Minibinder variants against a DUF5655 domain-containing protein

This site on a DUF5655 domain-containing protein from Eubacteriales posed a problem of mixed chemistry. Its strands and loops placed aromatic and aliphatic side chains beside polar and basic ones, so a binder had to cover nonpolar surface without leaving buried polar groups unpaired. All structures and binding effects described here were predicted by computation, and none was measured.

Target sequence: MTADVLAFLEGDPGRVTLFEAVEKVIAALGPSEYRVSKSQIAWKNPLNFAFVSLPQRWYPGWSESALLLTFGLGRRVEGDKIFRAVEPYPGRWTHHVMLNRPEDLDGAVRAWLAEAYDFSQAKRRKKKGTSRPLPPSKEGD

Starting minibinder, 63 residues: SEEERERRDQRLLKELDETTSAPDINVYLDFIDDDMDEKNPNLRDFKRRLKRVLERKLRRRAQ

In silico complex, binder last:
Amino acid sequence: MTADVLAFLEGDPGRVTLFEAVEKVIAALGPSEYRVSKSQIAWKNPLNFAFVSLPQRWYPGWSESALLLTFGLGRRVEGDKIFRAVEPYPGRWTHHVMLNRPEDLDGAVRAWLAEAYDFSQAKRRKKKGTSRPLPPSKEGD
Amino acid sequence: SEEERERRDQRLLKELDETTSAPDINVYLDFIDDDMDEKNPNLRDFKRRLKRVLERKLRRRAQ
């Protein structure tokens, strides 16, 4: 774990455990890089697809070690783990999952992270004039 | 239409200002970065306005 990640997590052992679980899941998807900023850690390849941020100052009622996981898709998805979904621009859906323990990264969340990873690459191919069809909408209804 | 787009943008910016944390707005700015159309003036304008929302939220927290 890099020093800038540890500083972002404020040395909290619970946050470290959760971050390492997220990092492991994202690493299994394929190559990516992340950057640490003042308010989030963002993974990209080639574009941003997943984010970790600190929920405590902004979302009351969660544990002091909770982390907010956010991932971006081209469609809205539904599920018990989705605490909030926002479309900040047409065709760009962000989905928020509050992580309290590593097991919150369940099969659905991992599948959505895989889709977010693929969406990042599909967006780059479309901008270059080559593309593959986006997946159809699923069980959001 | 241009009027429909502006109404949508205004509605969304107001909603984000009222309901959304500063860190989440930063995430949205990073996620909607020009990957769809780098020469899209509507996207550039929306992002500029969303950055102003972020700045207002941070000022309110500092007071």

The binder's second helix lay across the target's strands, while its first and third helices reached nearby loops. Each design was built from and compared with the parent sequence, meaning the best one up to that point.

The first design was S21N + V27I. Loop residue S21 had rested against target W58, and V27 in the second helix against target Q40, F51 and T70. This variant was predicted to be a far stronger binder and became the parent sequence. N21 stayed on target W58, while I27 kept valine's partners and added a backbone hydrogen bond to target Q40. These modest changes did not explain so large a gain, and neither mutation could be credited alone.

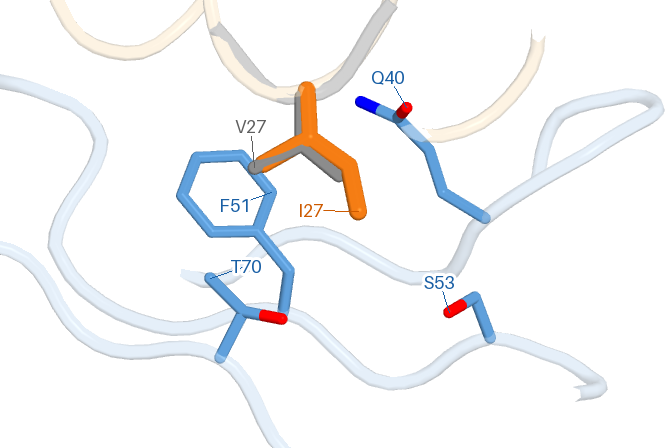
V27I beside target Q40, F51, S53 and T70, with the old side chain gray, the new one orange and target residues blue. The close-ups each come from a single predicted structure, whose polar contacts are dashed; the text follows the consensus of the predictions, so the two can differ.

L16E + D24N altered a first-helix leucine that touched target P88 and a second-helix aspartate hydrogen-bonded to target Y59. Predicted binding was reduced, and the parent sequence stayed. E16 found no lasting partner, N24 turned to target S53 and H96, and the binder shifted, losing hydrogen bonds to target R84. Replacing a nonpolar contact with a charge may have helped unseat the first helix.

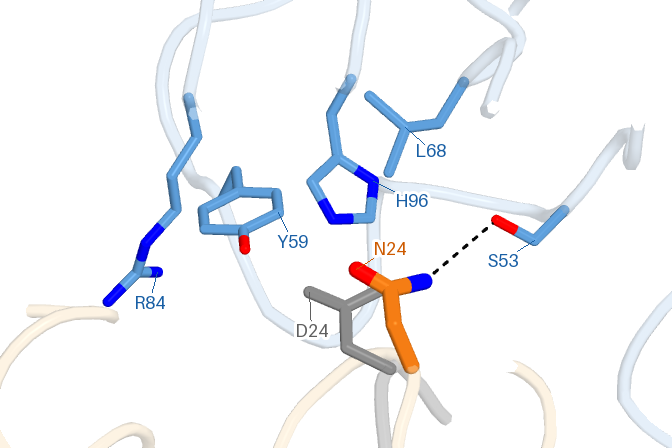
D24N with target S53, Y59, L68, R84 and H96.

D24F + L43Y replaced the same aspartate and a third-helix leucine lying against target Y89. The pair was predicted to leave a far poorer binder and was dropped. F24 lay against target Y59 and L68 but could not supply the hydrogen bond, and Y43 made no persistent contact. The new nonpolar packing apparently did not repay these losses.

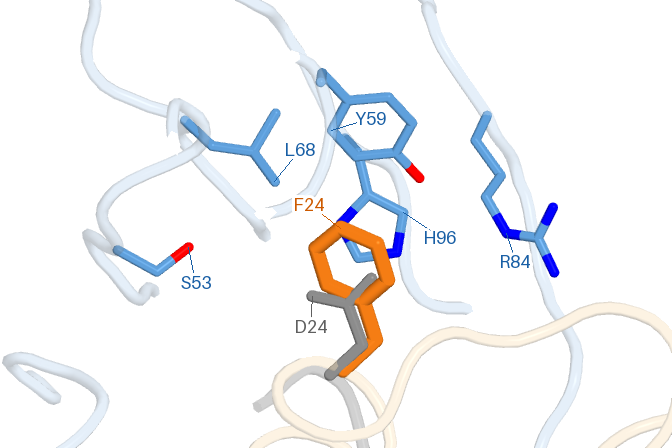
D24F with target S53, Y59, L68, R84 and H96.

In T20I + D35S, loop residue T20 had hydrogen-bonded to target R84, and D35, ending the second helix, had paired with target R124. The variant was modelled as much the weaker binder and was not kept. I20 only grazed target R84, and S35 had no stable partner. Removing polar links at both ends of the second helix was a plausible cause.

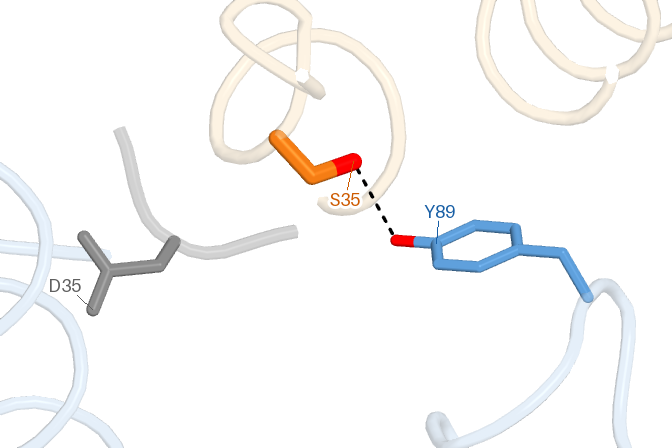
D35S near target Y89, with the old binder laid onto the new pose.

T19I + Y28R changed a first-helix threonine whose backbone bonded to target R84, and a second-helix tyrosine that covered target V86, P88, T94 and H96 and hydrogen-bonded to that histidine. The target was expected to find this a far looser partner, so the parent sequence stood. No reliable bound arrangement emerged, leaving the new contacts unknown. A flexible, charged arginine was probably a poor substitute for a ring on this largely nonpolar patch, although its effect was not isolated.

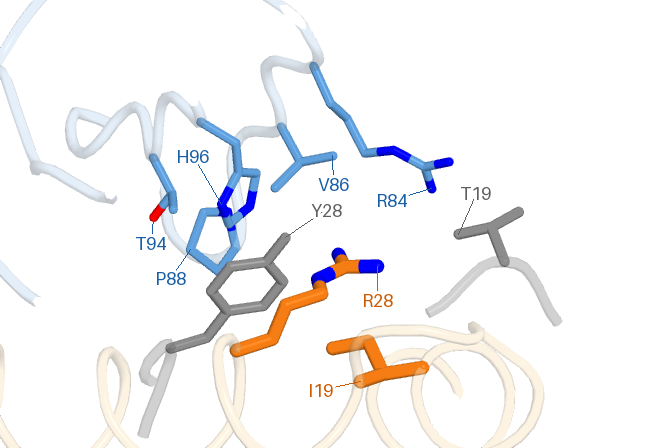
Y28R and T19I with target R84, V86, P88, T94 and H96.

D24W + I32V changed two second-helix residues, the aspartate bonded to target Y59 and an isoleucine touching target Y89 and R92. This variant was computed to bind far more weakly and was set aside. W24 spread over target Y59, L68, F83, R84 and H96, V32 met target P88 and Y89, and binder D34 lost its salt bridge to target R92. As with phenylalanine, broader coverage from position 24 seemed no replacement for polar pairing.

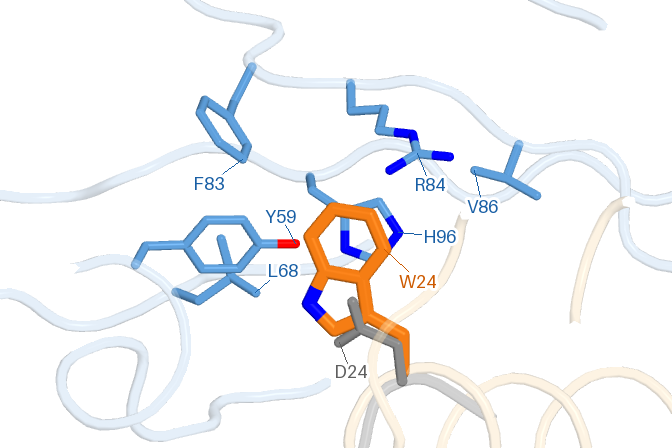
D24W with target Y59, L68, F83, R84, V86 and H96.

T20Q + I27S replaced the loop threonine bonded to target R84 and the isoleucine seated on target Q40, F51 and T70. Predicted binding fell sharply, and neither mutation was kept. Q20 had no consistent contact, while S27 retained the backbone bond to target Q40 but packed only against F51. A small polar side chain probably covered this strand surface too poorly.

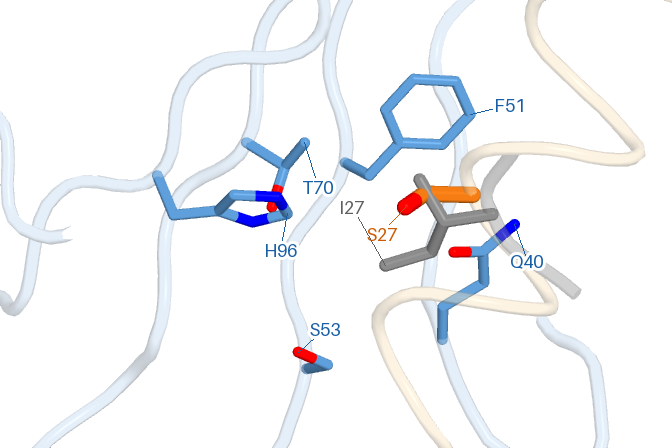
I27S with target Q40, F51, S53, T70 and H96.

N21I + D33F involved the loop asparagine on target W58 and a second-helix aspartate that just brushed target L47. Against the parent sequence, it was predicted to be a poorer binder and was discarded. I21 reached target W58 and Y59, but F33 found no steady partner. Binder Y28 lost its hydrogen bond to target H96, and binder D34 its salt bridge to target R92, which may have outweighed the hydrogen bonds gained elsewhere.

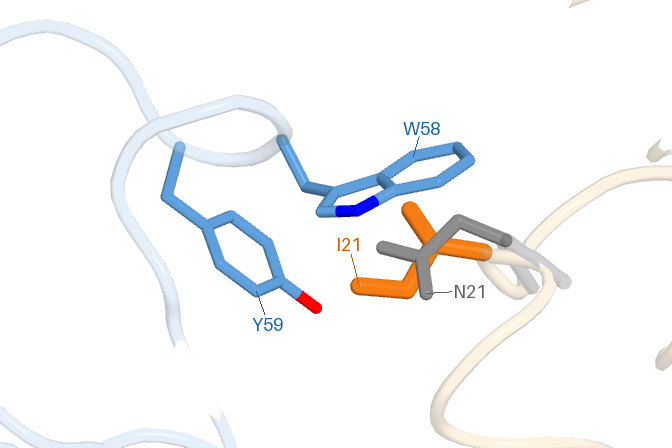
N21I with target W58 and Y59.

I27L + E38R exchanged the isoleucine on target Q40, F51 and T70, along with a loop glutamate that had no stable contact in the parent sequence. The modelled variant was neither clearly stronger nor weaker, so the parent sequence remained. L27 kept target F51 and T70 while losing Q40, and R38 stayed unengaged. This suggested that aliphatic cover mattered more at position 27 than exact branching or the bond to target Q40.

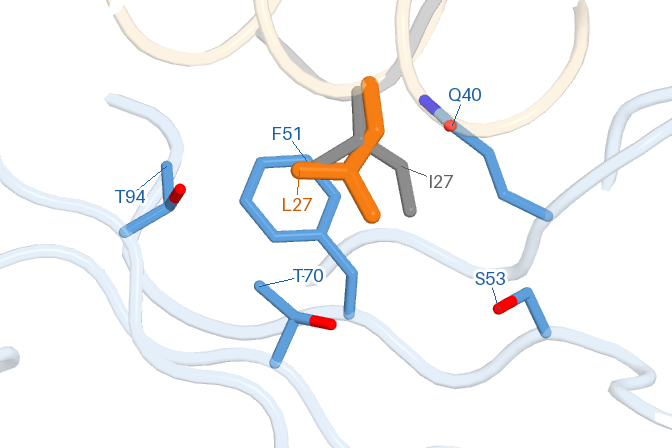
I27L with target Q40, F51, S53, T70 and T94.

L16K + I27A changed the first-helix leucine on target P88 and, again, the isoleucine over target F51 and T70. The target was predicted to find this a much looser partner, and it was not retained. The binder shifted, with K16 bonding to the backbone of target E87 and A27 only skimming target V86, T94 and H96. Alanine, like serine, was probably too small for the original seat, though the lysine may also have contributed.

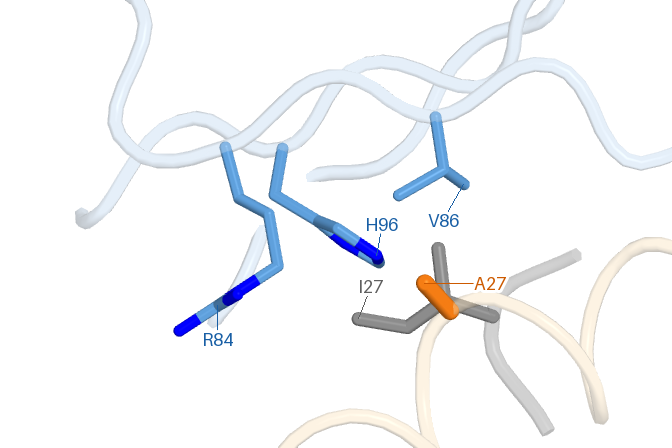
I27A with target R84, V86 and H96, the old binder laid onto the new pose.

In A22S + F46S, the alanine opening the second helix had no lasting contact in the parent sequence, and the third-helix phenylalanine lay on target P88 and Y89. This variant was a weaker binder in the prediction and was dropped. S22 touched target W58, but S46 lost contact, and the binder moved, giving up hydrogen bonds to target R84. The phenyl ring may have braced it against the target loop.

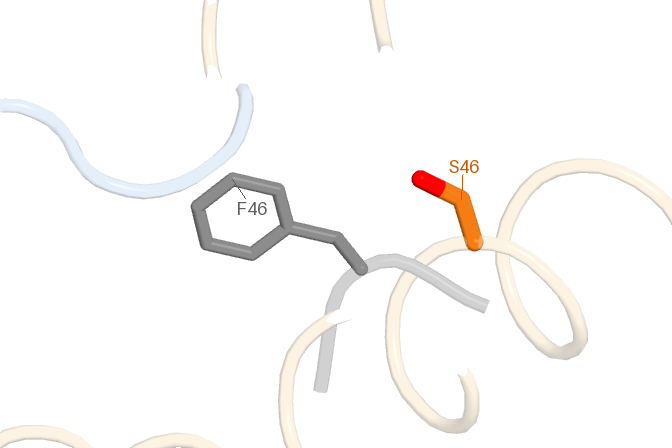
F46S, with the old binder laid onto the new pose and no target residue near enough to draw.

P23I + R61L replaced two residues touching target W58, a proline early in the second helix and a third-helix arginine that also sat near target R57. Predicted binding improved, and this design became the parent sequence. I23 reached target S53 and L68 as well as W58, and L61 kept its contact with that tryptophan. As the pose shifted, binder D24 traded its hydrogen bond to target Y59 for a salt bridge with target R84, binder N21 took up that tyrosine, and binder T20 released the arginine. Wider nonpolar packing and relief of repulsion from target R57 were both plausible causes, and no design separated them.

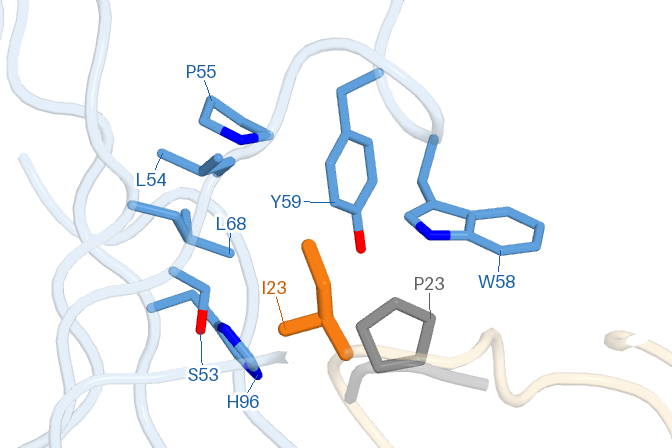
P23I with target S53, L54, P55, W58, Y59, L68 and H96.

D30Q + D35E altered two second-helix aspartates. D30 now paired with target R35, hydrogen-bonded to Q40 and touched F51, while binder D35 engaged target Y89, R92 and K123. The mutations were predicted to leave a poorer binder and were not carried forward. Q30 kept target Q40 and F51 but lost the salt bridge, and E35 held no steady contact despite its unchanged charge. Both charge and side-chain length appeared to matter near these basic residues.

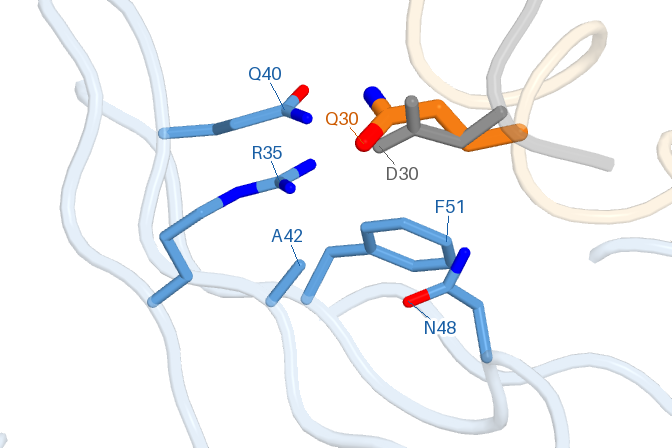
D30Q with target R35, Q40, A42, N48 and F51.

I27V + K47M changed the isoleucine on target F51 and T70 and a third-helix lysine resting on target Y89. The variant was computed to bind about as well as the parent sequence, which stayed. Both new side chains kept the same partners, methionine presumably standing in for lysine's nonpolar stem. Valine thus seemed adequate here, hinting that S21N mattered in the first design, though the background had since changed.

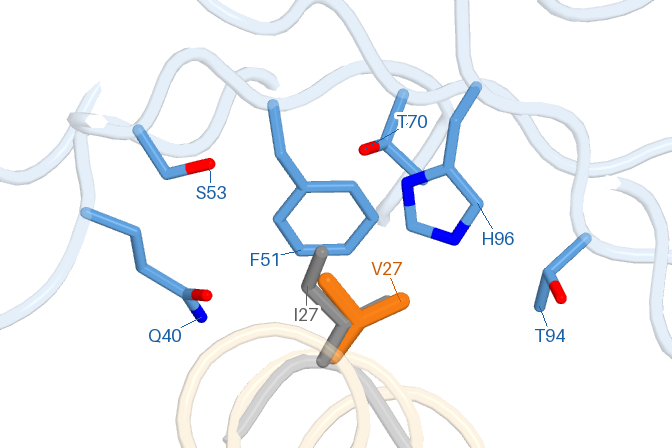
I27V with target Q40, F51, S53, T70, T94 and H96.

N26D + L43M replaced a second-helix asparagine that touched and hydrogen-bonded to target S39, and a third-helix leucine now on target P90. The target was expected to find this a looser partner, so it was set aside. D26 kept the hydrogen bond without the packing, and M43 still met target P90. Such small differences did not clearly explain the decline.

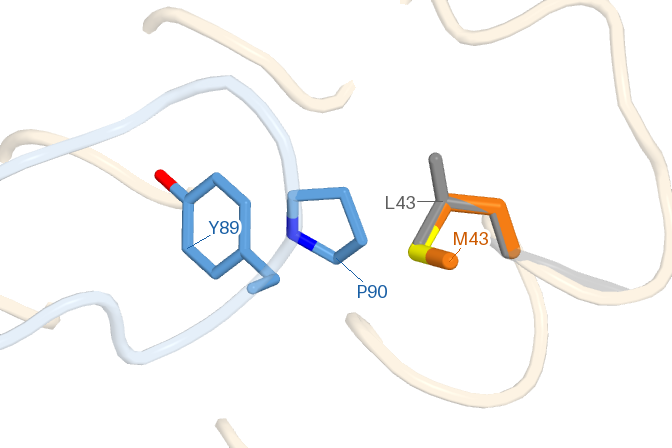
L43M with target Y89 and P90.

N21Y + F46W enlarged the loop asparagine that touched target W58 and hydrogen-bonded to Y59, and the third-helix phenylalanine on target Y89. This variant was predicted to be far weaker and was not kept. Y21 contacted both target rings and bonded to the W58 backbone, while binder W46 covered target Y89 and P90. However, binder L16, I23 and N26 lost their packing on target P88, L68 and S39, respectively. The added bulk may have disturbed the fit elsewhere.

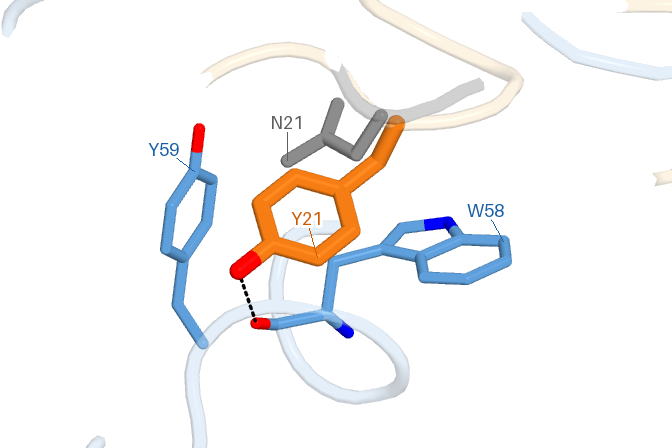
N21Y with target W58 and Y59.

The best design overall carried S21N + P23I + V27I + R61L. It was predicted to bind far better than the starting sequence, with a confidently modelled interface.

Final sequence: SEEERERRDQRLLKELDETTNAIDINIYLDFIDDDMDEKNPNLRDFKRRLKRVLERKLRRLAQ

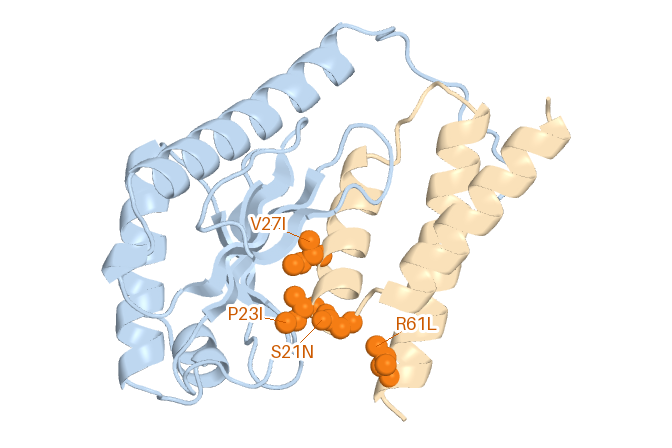
The whole final complex, with the target pale blue, the binder pale orange and side chains that differ from the start as orange spheres.

The predictions favored a second helix with a nonpolar face on the target's strands. Binder position 27 suited a medium aliphatic side chain over target F51 and T70, with isoleucine, leucine and valine faring similarly. Binder Y28 covered target V86, P88 and T94, and binder F31, never varied, lay among target F51, G72, R92 and T94. Around target W58, the preferred binder combination was a compact polar N21 with aliphatic I23 and L61. Binder L16, I32, L43 and F46 supplied nonpolar contact along the target loop from P88 to P90.

Around this core, the predictions favored short polar side chains: binder aspartates at 24, 30 and 35 facing target R84, R35 and the R92 and K123 pair, respectively, and binder N26 at target S39. They disfavored designs with alanine or serine at 27, arginine at 28, a charge at 16, a neutral residue at 24 or 30, or bulky rings at 21 or 24. Because mutations came in pairs, each preference remained an inference, but added bulk repeatedly fared poorly when existing polar pairs or neighboring packing were lost with it.